Target, adenosylcobinamide kinase from bacteria: MDGAAGSGRRLVFVLGGARSGKSAFAQRLCESLAGGGLYLATARALDDEMRERIRRHRSSRSERWTTVEEPLRVVEVLEETDAPVVLLDCLTLWLSNLLGAGLDDRAAAGEAERLVRLFGDDAAAHGPPQTVVAVSNEVGLGIVPENALARRFRDLAGSVNRTVAAAAHEVHFIAAGLPVRLK

Starting nanobody: QVQLVESGGGLVQAGGSLRLSCAASGNINAEKRVGWYRQTPGSQRELVATIEFIGFIIAGNTNYVDSVKGRFTISGDNAKNTVYLQMSSLKPEDTAVYYCNLNVHGSDVDLDYDYWGQGTQVTVSS

The site comprised target helices bearing Met50, Arg53, Ile54, Leu93, Ser96 and Phe153, and loops bearing Arg19, Leu46 and Asp47. Numbering is sequential along each chain, not by an antibody scheme. All structures were predicted, and every effect was computed by comparing modelled interfaces rather than measured. Substitutions were made in the binder, each variant building on the best design so far, termed the reference.

## Variant 1: N29L/Y115N

Binder Asn29 (CDR1) hydrogen-bonded to target Asn97, and Tyr115 (CDR3) packed against and hydrogen-bonded to target Asp47. With N29L/Y115N, binding was predicted to be far poorer. No reliable pose emerged, possibly because both contacts were disturbed together.

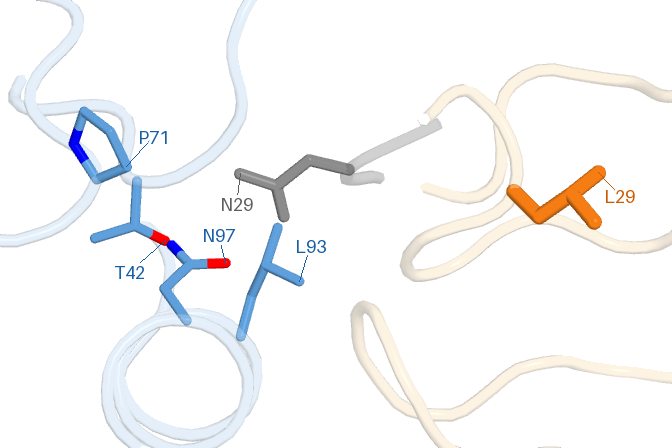
N29L overlaid on the earlier pose near target Pro71 and Asn97, with the old side chain gray, the new one orange and target residues blue. Only one of the repeated predictions is pictured each time, with dashes for its possible hydrogen bonds; the text follows the consensus of the predictions, so the two can differ.

## Variant 2: N29Y/Y113K

Binder Asn29 still contacted target Asn97, while Tyr113 (CDR3) lay against target Met50 and Arg53. N29Y/Y113K appeared to help predicted binding and became the reference. Tyr29 packed against target Ala43, Arg44, Pro71 and Asn97 and formed a backbone hydrogen bond with Arg44. Lys113 made salt bridges with target Asp47 and Glu49. Either the broader packing or the charge pairing could have been responsible.

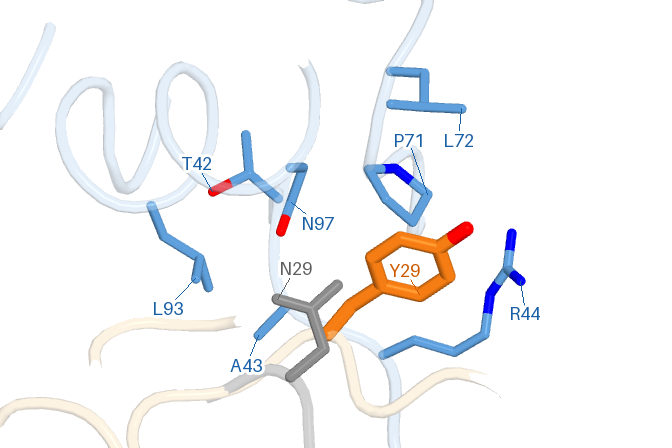
N29Y near target Ala43, Arg44, Pro71 and Asn97.

## Variant 3: K32F/I58L/G106I

Binder Lys32 (CDR1) and Gly106 (CDR3) had no persistent contacts, and Ile58 (CDR2) grazed target Asn147 and Ala150. Modelled binding after K32F/I58L/G106I was on par with the reference, which was retained. Only Ile106 added contacts, with target Met50 and Ile54. Losses elsewhere, including the hydrogen bond from binder Glu31 to target Asn137, may have offset them.

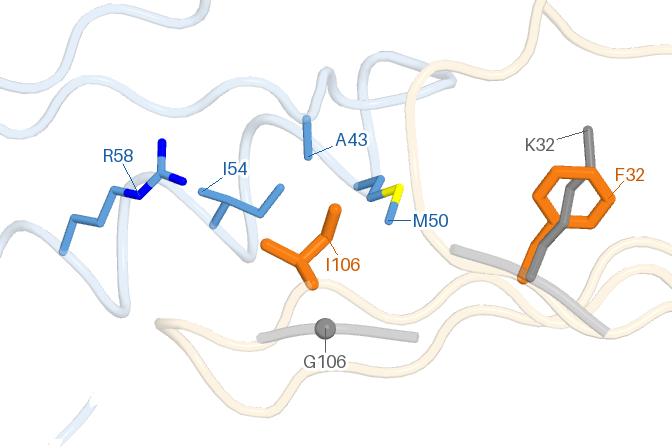
G106I and K32F with target Ala43, Met50, Ile54 and Arg58.

## Variant 4: F56L/S107Y/L111V

Binder Phe56 (CDR2) contacted target Ser96, Asn97 and Gly100. In CDR3, Ser107 made only glancing contacts, and Leu111 rested on target Arg53, Ile54 and His57. Predicted affinity after F56L/S107Y/L111V stood level with the reference, which remained. Tyr107 packed widely, including against target Tyr39 and Ile54, and hydrogen-bonded to Glu69. The smaller Leu56 and Val111 kept only target Gly100 and Arg53, respectively, so gains and losses probably cancelled.

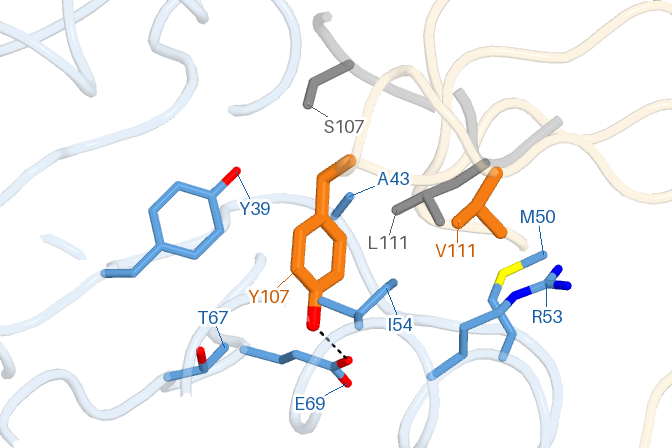
S107Y and L111V near target Tyr39, Arg53, Ile54 and Glu69.

## Variant 5: E31Y/D110E/Y115V

Binder Glu31 (CDR1) hydrogen-bonded to target Asn137, Asp110 (CDR3) made a backbone hydrogen bond with target Arg53, and Tyr115 covered target Leu46 and Asp47. With E31Y/D110E/Y115V, binding was expected to be much poorer. The model found no dependable pose. As in variant 1, Tyr115 had been removed, suggesting an anchoring role without isolating it.

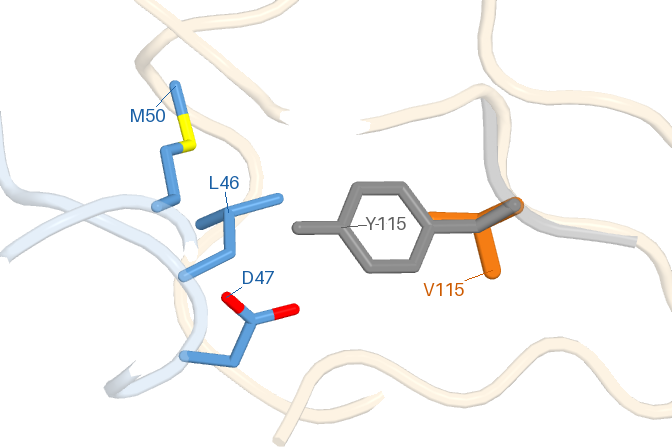
Y115V overlaid on the earlier pose near target Leu46, Asp47 and Met50.

## Variant 6: G106I/K113Y

Binder Gly106 lacked stable contacts, and Lys113 paired with target Asp47 and Glu49. G106I/K113Y seemed to improve modelled binding and became the reference. Ile106 packed against target Met50 and Ile54, while the restored Tyr113 covered target Glu49, Met50 and Arg53 and hydrogen-bonded to Glu49. Binder Ser107 also gained a hydrogen bond to target Asp89. Covering this partly nonpolar helix face probably outweighed the lost salt bridges, although G106I had brought no net gain in variant 3.

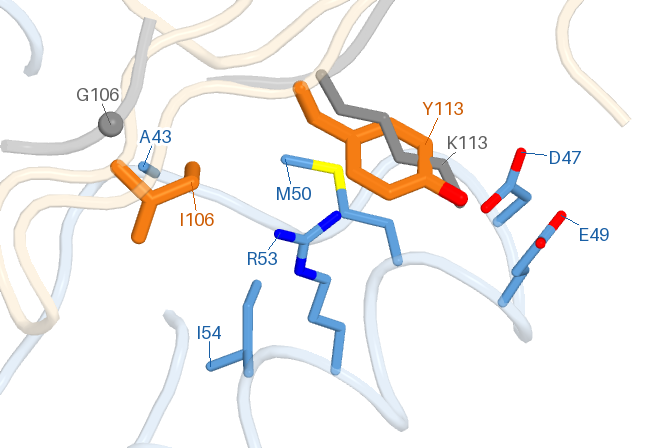
K113Y and G106I near target Glu49, Met50, Arg53 and Ile54.

## Variant 7: R33S/V34M/I58L

In CDR1, binder Arg33 lay near the like-charged target Arg19, and Val34 had no lasting contact. Ile58 skimmed target Asn147 and Ala150. Predicted binding after R33S/V34M/I58L matched the reference, which was kept. Ser33 removed the charge apposition, but no contacts were added, suggesting that the repulsion cost little.

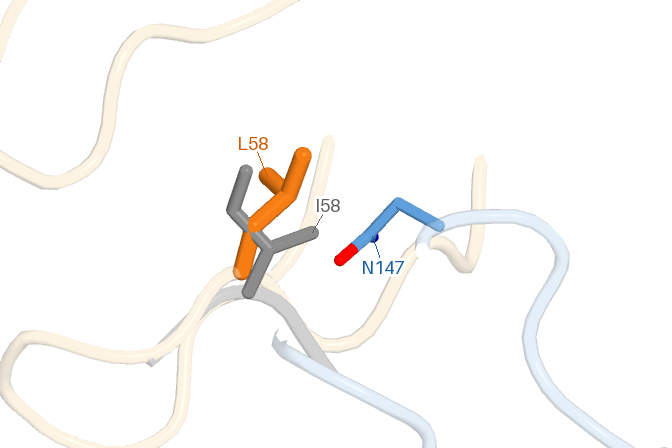
I58L beside target Asn147.

## Variant 8: K32F/V34M/I58L

Binder Lys32 and Val34 did not engage the target, and Ile58 remained peripheral. Computed affinity after K32F/V34M/I58L stood above the reference, and this variant replaced it. The new residues added no direct contacts, but binder Phe56, Ile57 and His105 gained contacts with target Leu149, Ala150 and Arg19, respectively. Each substitution had already appeared in a neutral variant, so the combination may have acted indirectly through loop shape.

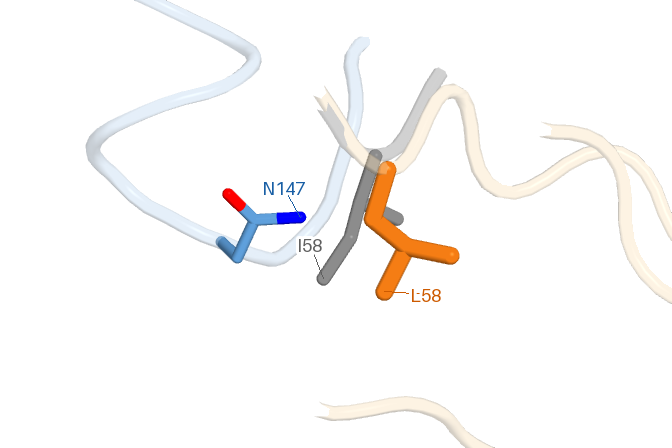
I58L with target Asn147.

## Variant 9: A30V/V109L/Y113D

Binder Ala30 (CDR1) brushed target Ala43, Leu46 and Leu93. Val109 (CDR3) packed against target His57 and Arg58, and Tyr113 against Met50 and Arg53. With A30V/V109L/Y113D, binding was predicted to be far poorer. Val30 contacted target Leu46 as binder Val2 and Ile28 lost it, and Leu109 reached target Ile54. Asp113 formed a salt bridge with target Arg53 but approached the like-charged Asp47. Repulsion there, or disturbed packing around Leu46, could explain the decline.

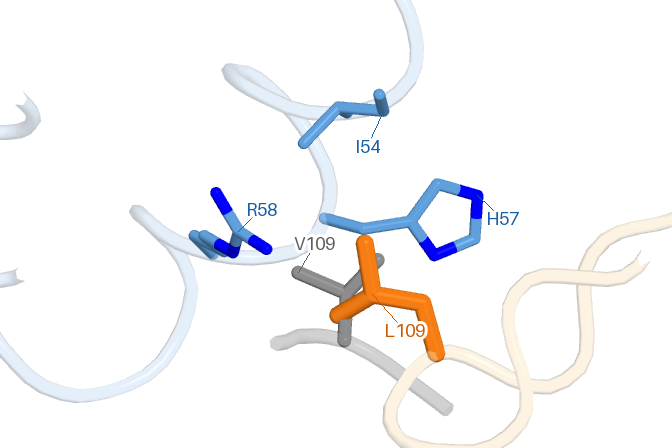
V109L near target Ile54, His57 and Arg58.

## Variant 10: Y29H/I54L/F56I

Binder Tyr29 spanned target Ala43, Arg44, Pro71 and Asn97. Binder Ile54 (CDR2) packed against target Thr92 and Leu93, and Phe56 against Leu99, Gly100 and Leu149. Y29H/I54L/F56I appeared neutral for predicted binding and was not carried forward. His29 packed less widely but hydrogen-bonded to target Asn97, Leu54 added target Phe153, and Ile56 lost target Leu149. The backbone hydrogen bonds to target Arg44 and Ser96 survived, which may explain the tolerance.

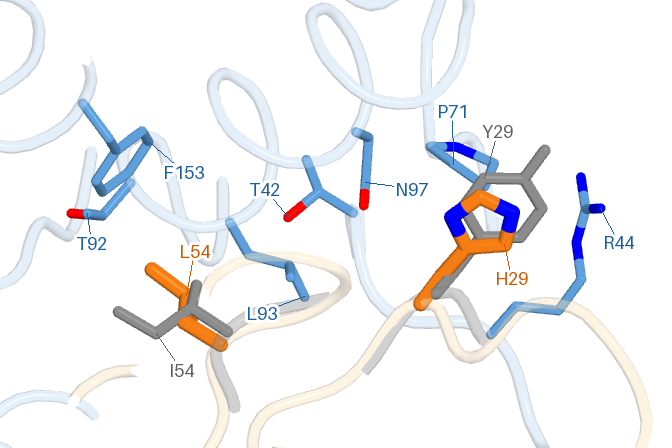
Y29H and I54L near target Arg44, Leu93, Asn97 and Phe153.

## Variant 11: Y29R/I57Y

Binder Tyr29 lay against target Arg44 and its surroundings, and Ile57 (CDR2) against target Ser96, Leu149, Ala150 and Phe153. Modelled binding after Y29R/I57Y was worse than that of the reference. Arg29 kept the backbone hydrogen bond but placed a positive charge beside target Arg44. Tyr57 exchanged target Ala150 for Leu99, and binder Phe56 lost target Leu149. Repulsion and crowding were both plausible causes.

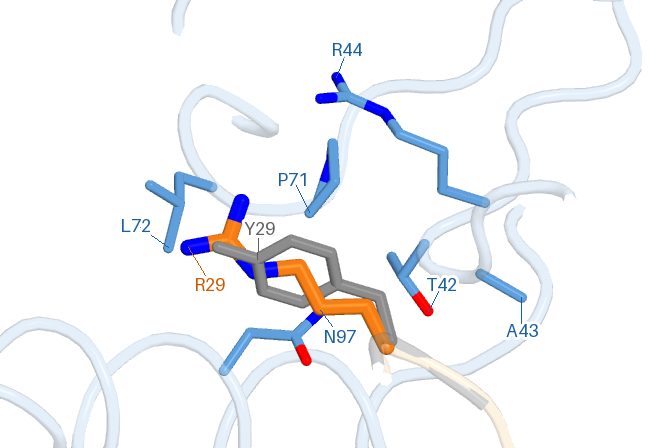
Y29R near target Arg44, Pro71 and Asn97.

## Variant 12: A30K/D108S/D112P

Binder Ala30 made only light contacts. In CDR3, Asp108 contacted target Gln27 and Tyr39 and formed salt bridges with Arg58 and Arg61, while Asp112 paired with target Arg19. Predicted affinity after A30K/D108S/D112P stood far below the reference. No credible pose remained. Removing both acids from an arginine-rich surface, stiffening the loop with proline or inserting a long lysine could each have contributed.

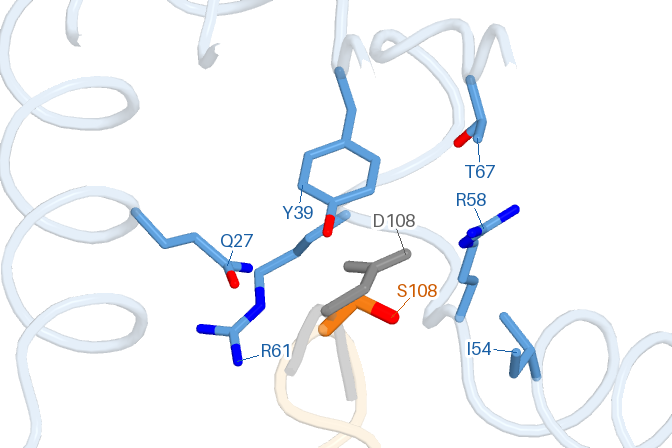
D108S near target Tyr39, Arg58 and Arg61.

## Variant 13: R33N/D108L

Binder Arg33 sat near target Arg19, and Asp108 bridged target Arg58 and Arg61. With R33N/D108L, binding was expected to be comparable, and the reference stood. Asn33 made no persistent contact, and Leu108 kept only the packing against target Tyr39. The Asp108 salt bridges therefore seemed dispensable, unless relief of repulsion at position 33 masked their loss.

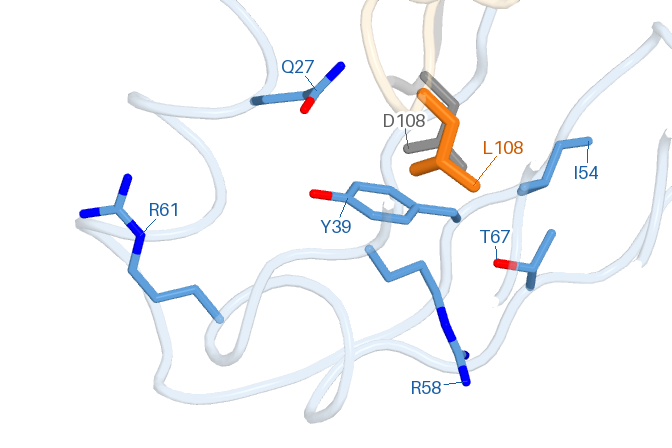
D108L near target Tyr39, Arg58 and Arg61.

## Variant 14: F56M/D112P

Binder Phe56 covered target Leu99, Gly100 and Leu149, and Asp112 paired with target Arg19. F56M/D112P appeared to hurt predicted binding severely. Met56 lost both leucines. Pro112 made a backbone hydrogen bond with target Arg53, but the salt bridge disappeared, as did the hydrogen bond from binder His105 to target Arg19. Because variants 4 and 10 tolerated reduced packing at position 56, D112P, shared with variant 12, was the likelier cause.

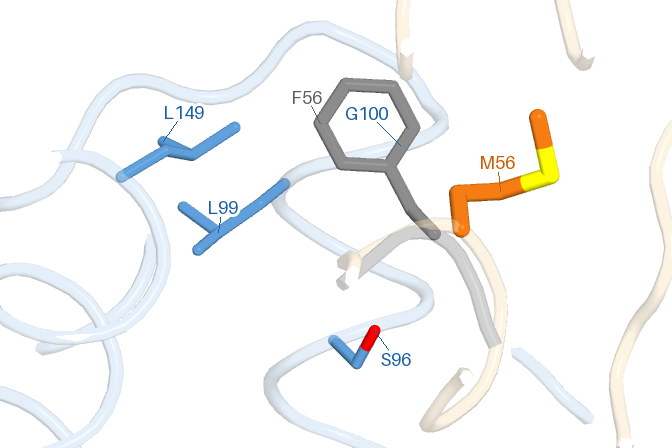
F56M near target Ser96, Leu99, Gly100 and Leu149.

## Variant 15: E31F/F56Y/Y113L

Binder Glu31 hydrogen-bonded to target Asn137, Phe56 contacted target Ser96, Leu99, Gly100 and Leu149, and Tyr113 lay on target Met50 and Arg53. Predicted binding after E31F/F56Y/Y113L was better than that of the reference, and the substitutions were retained. Phe31 packed against target Cys90, Thr92 and Asn137, Tyr56 preserved the phenylalanine's contacts, and Leu113 kept only target Met50. The new nonpolar packing at position 31 was a plausible contributor, though it was not isolated.

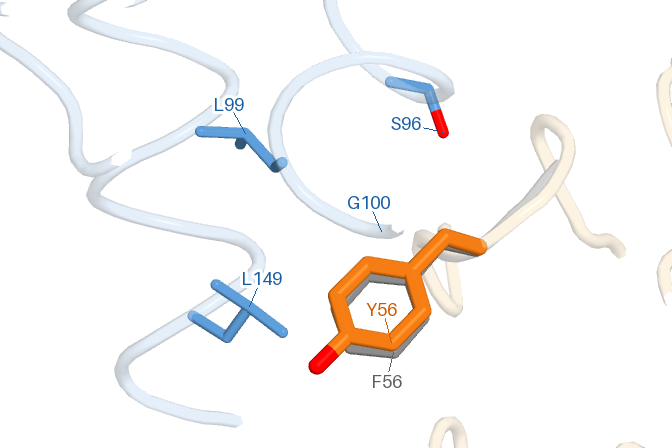
F56Y near target Ser96, Leu99, Gly100 and Leu149.

## Final design and target preferences

Variant 15 was the best design overall and was predicted, with a confidently modelled interface, to bind far better than the starting nanobody. It carried N29Y/E31F/K32F/V34M/F56Y/I58L/G106I/Y113L.

Final sequence: QVQLVESGGGLVQAGGSLRLSCAASGNIYAFFRMGWYRQTPGSQRELVATIEFIGYILAGNTNYVDSVKGRFTISGDNAKNTVYLQMSSLKPEDTAVYYCNLNVHISDVDLDLDYWGQGTQVTVSS

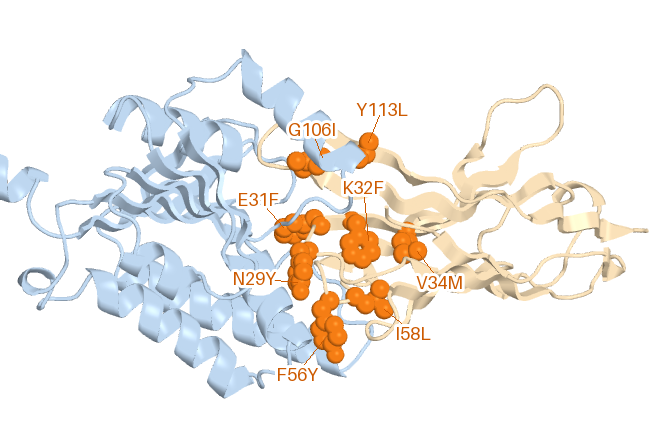
The final complex, with the target pale blue, the binder pale orange and side chains that differ from the start as orange spheres.

The predictions favored broad aromatic and aliphatic packing supported by selected polar contacts. In CDR1, they favored a neutral ring at position 29, against target Arg44, Pro71 and Asn97, and phenylalanine at 31, against target Cys90 and Thr92. In CDR2, they favored aliphatic residues at 54 and 57 and an aromatic at 56, covering the target surface from Leu93 to Leu99 together with Leu149 and Phe153. In CDR3, they favored Ile106 and a large uncharged residue at 113 over target Met50, Asp112 paired with target Arg19, and Tyr115 on target Leu46 and Asp47. Positions 33 and 108 appeared more permissive.

The predictions disfavored variants with a positive charge at 29, a negative charge at 113, proline at 112, larger residues at 30 or loss of Tyr115. Each of these changes was tested only alongside others, so the individual assignments remained inferences.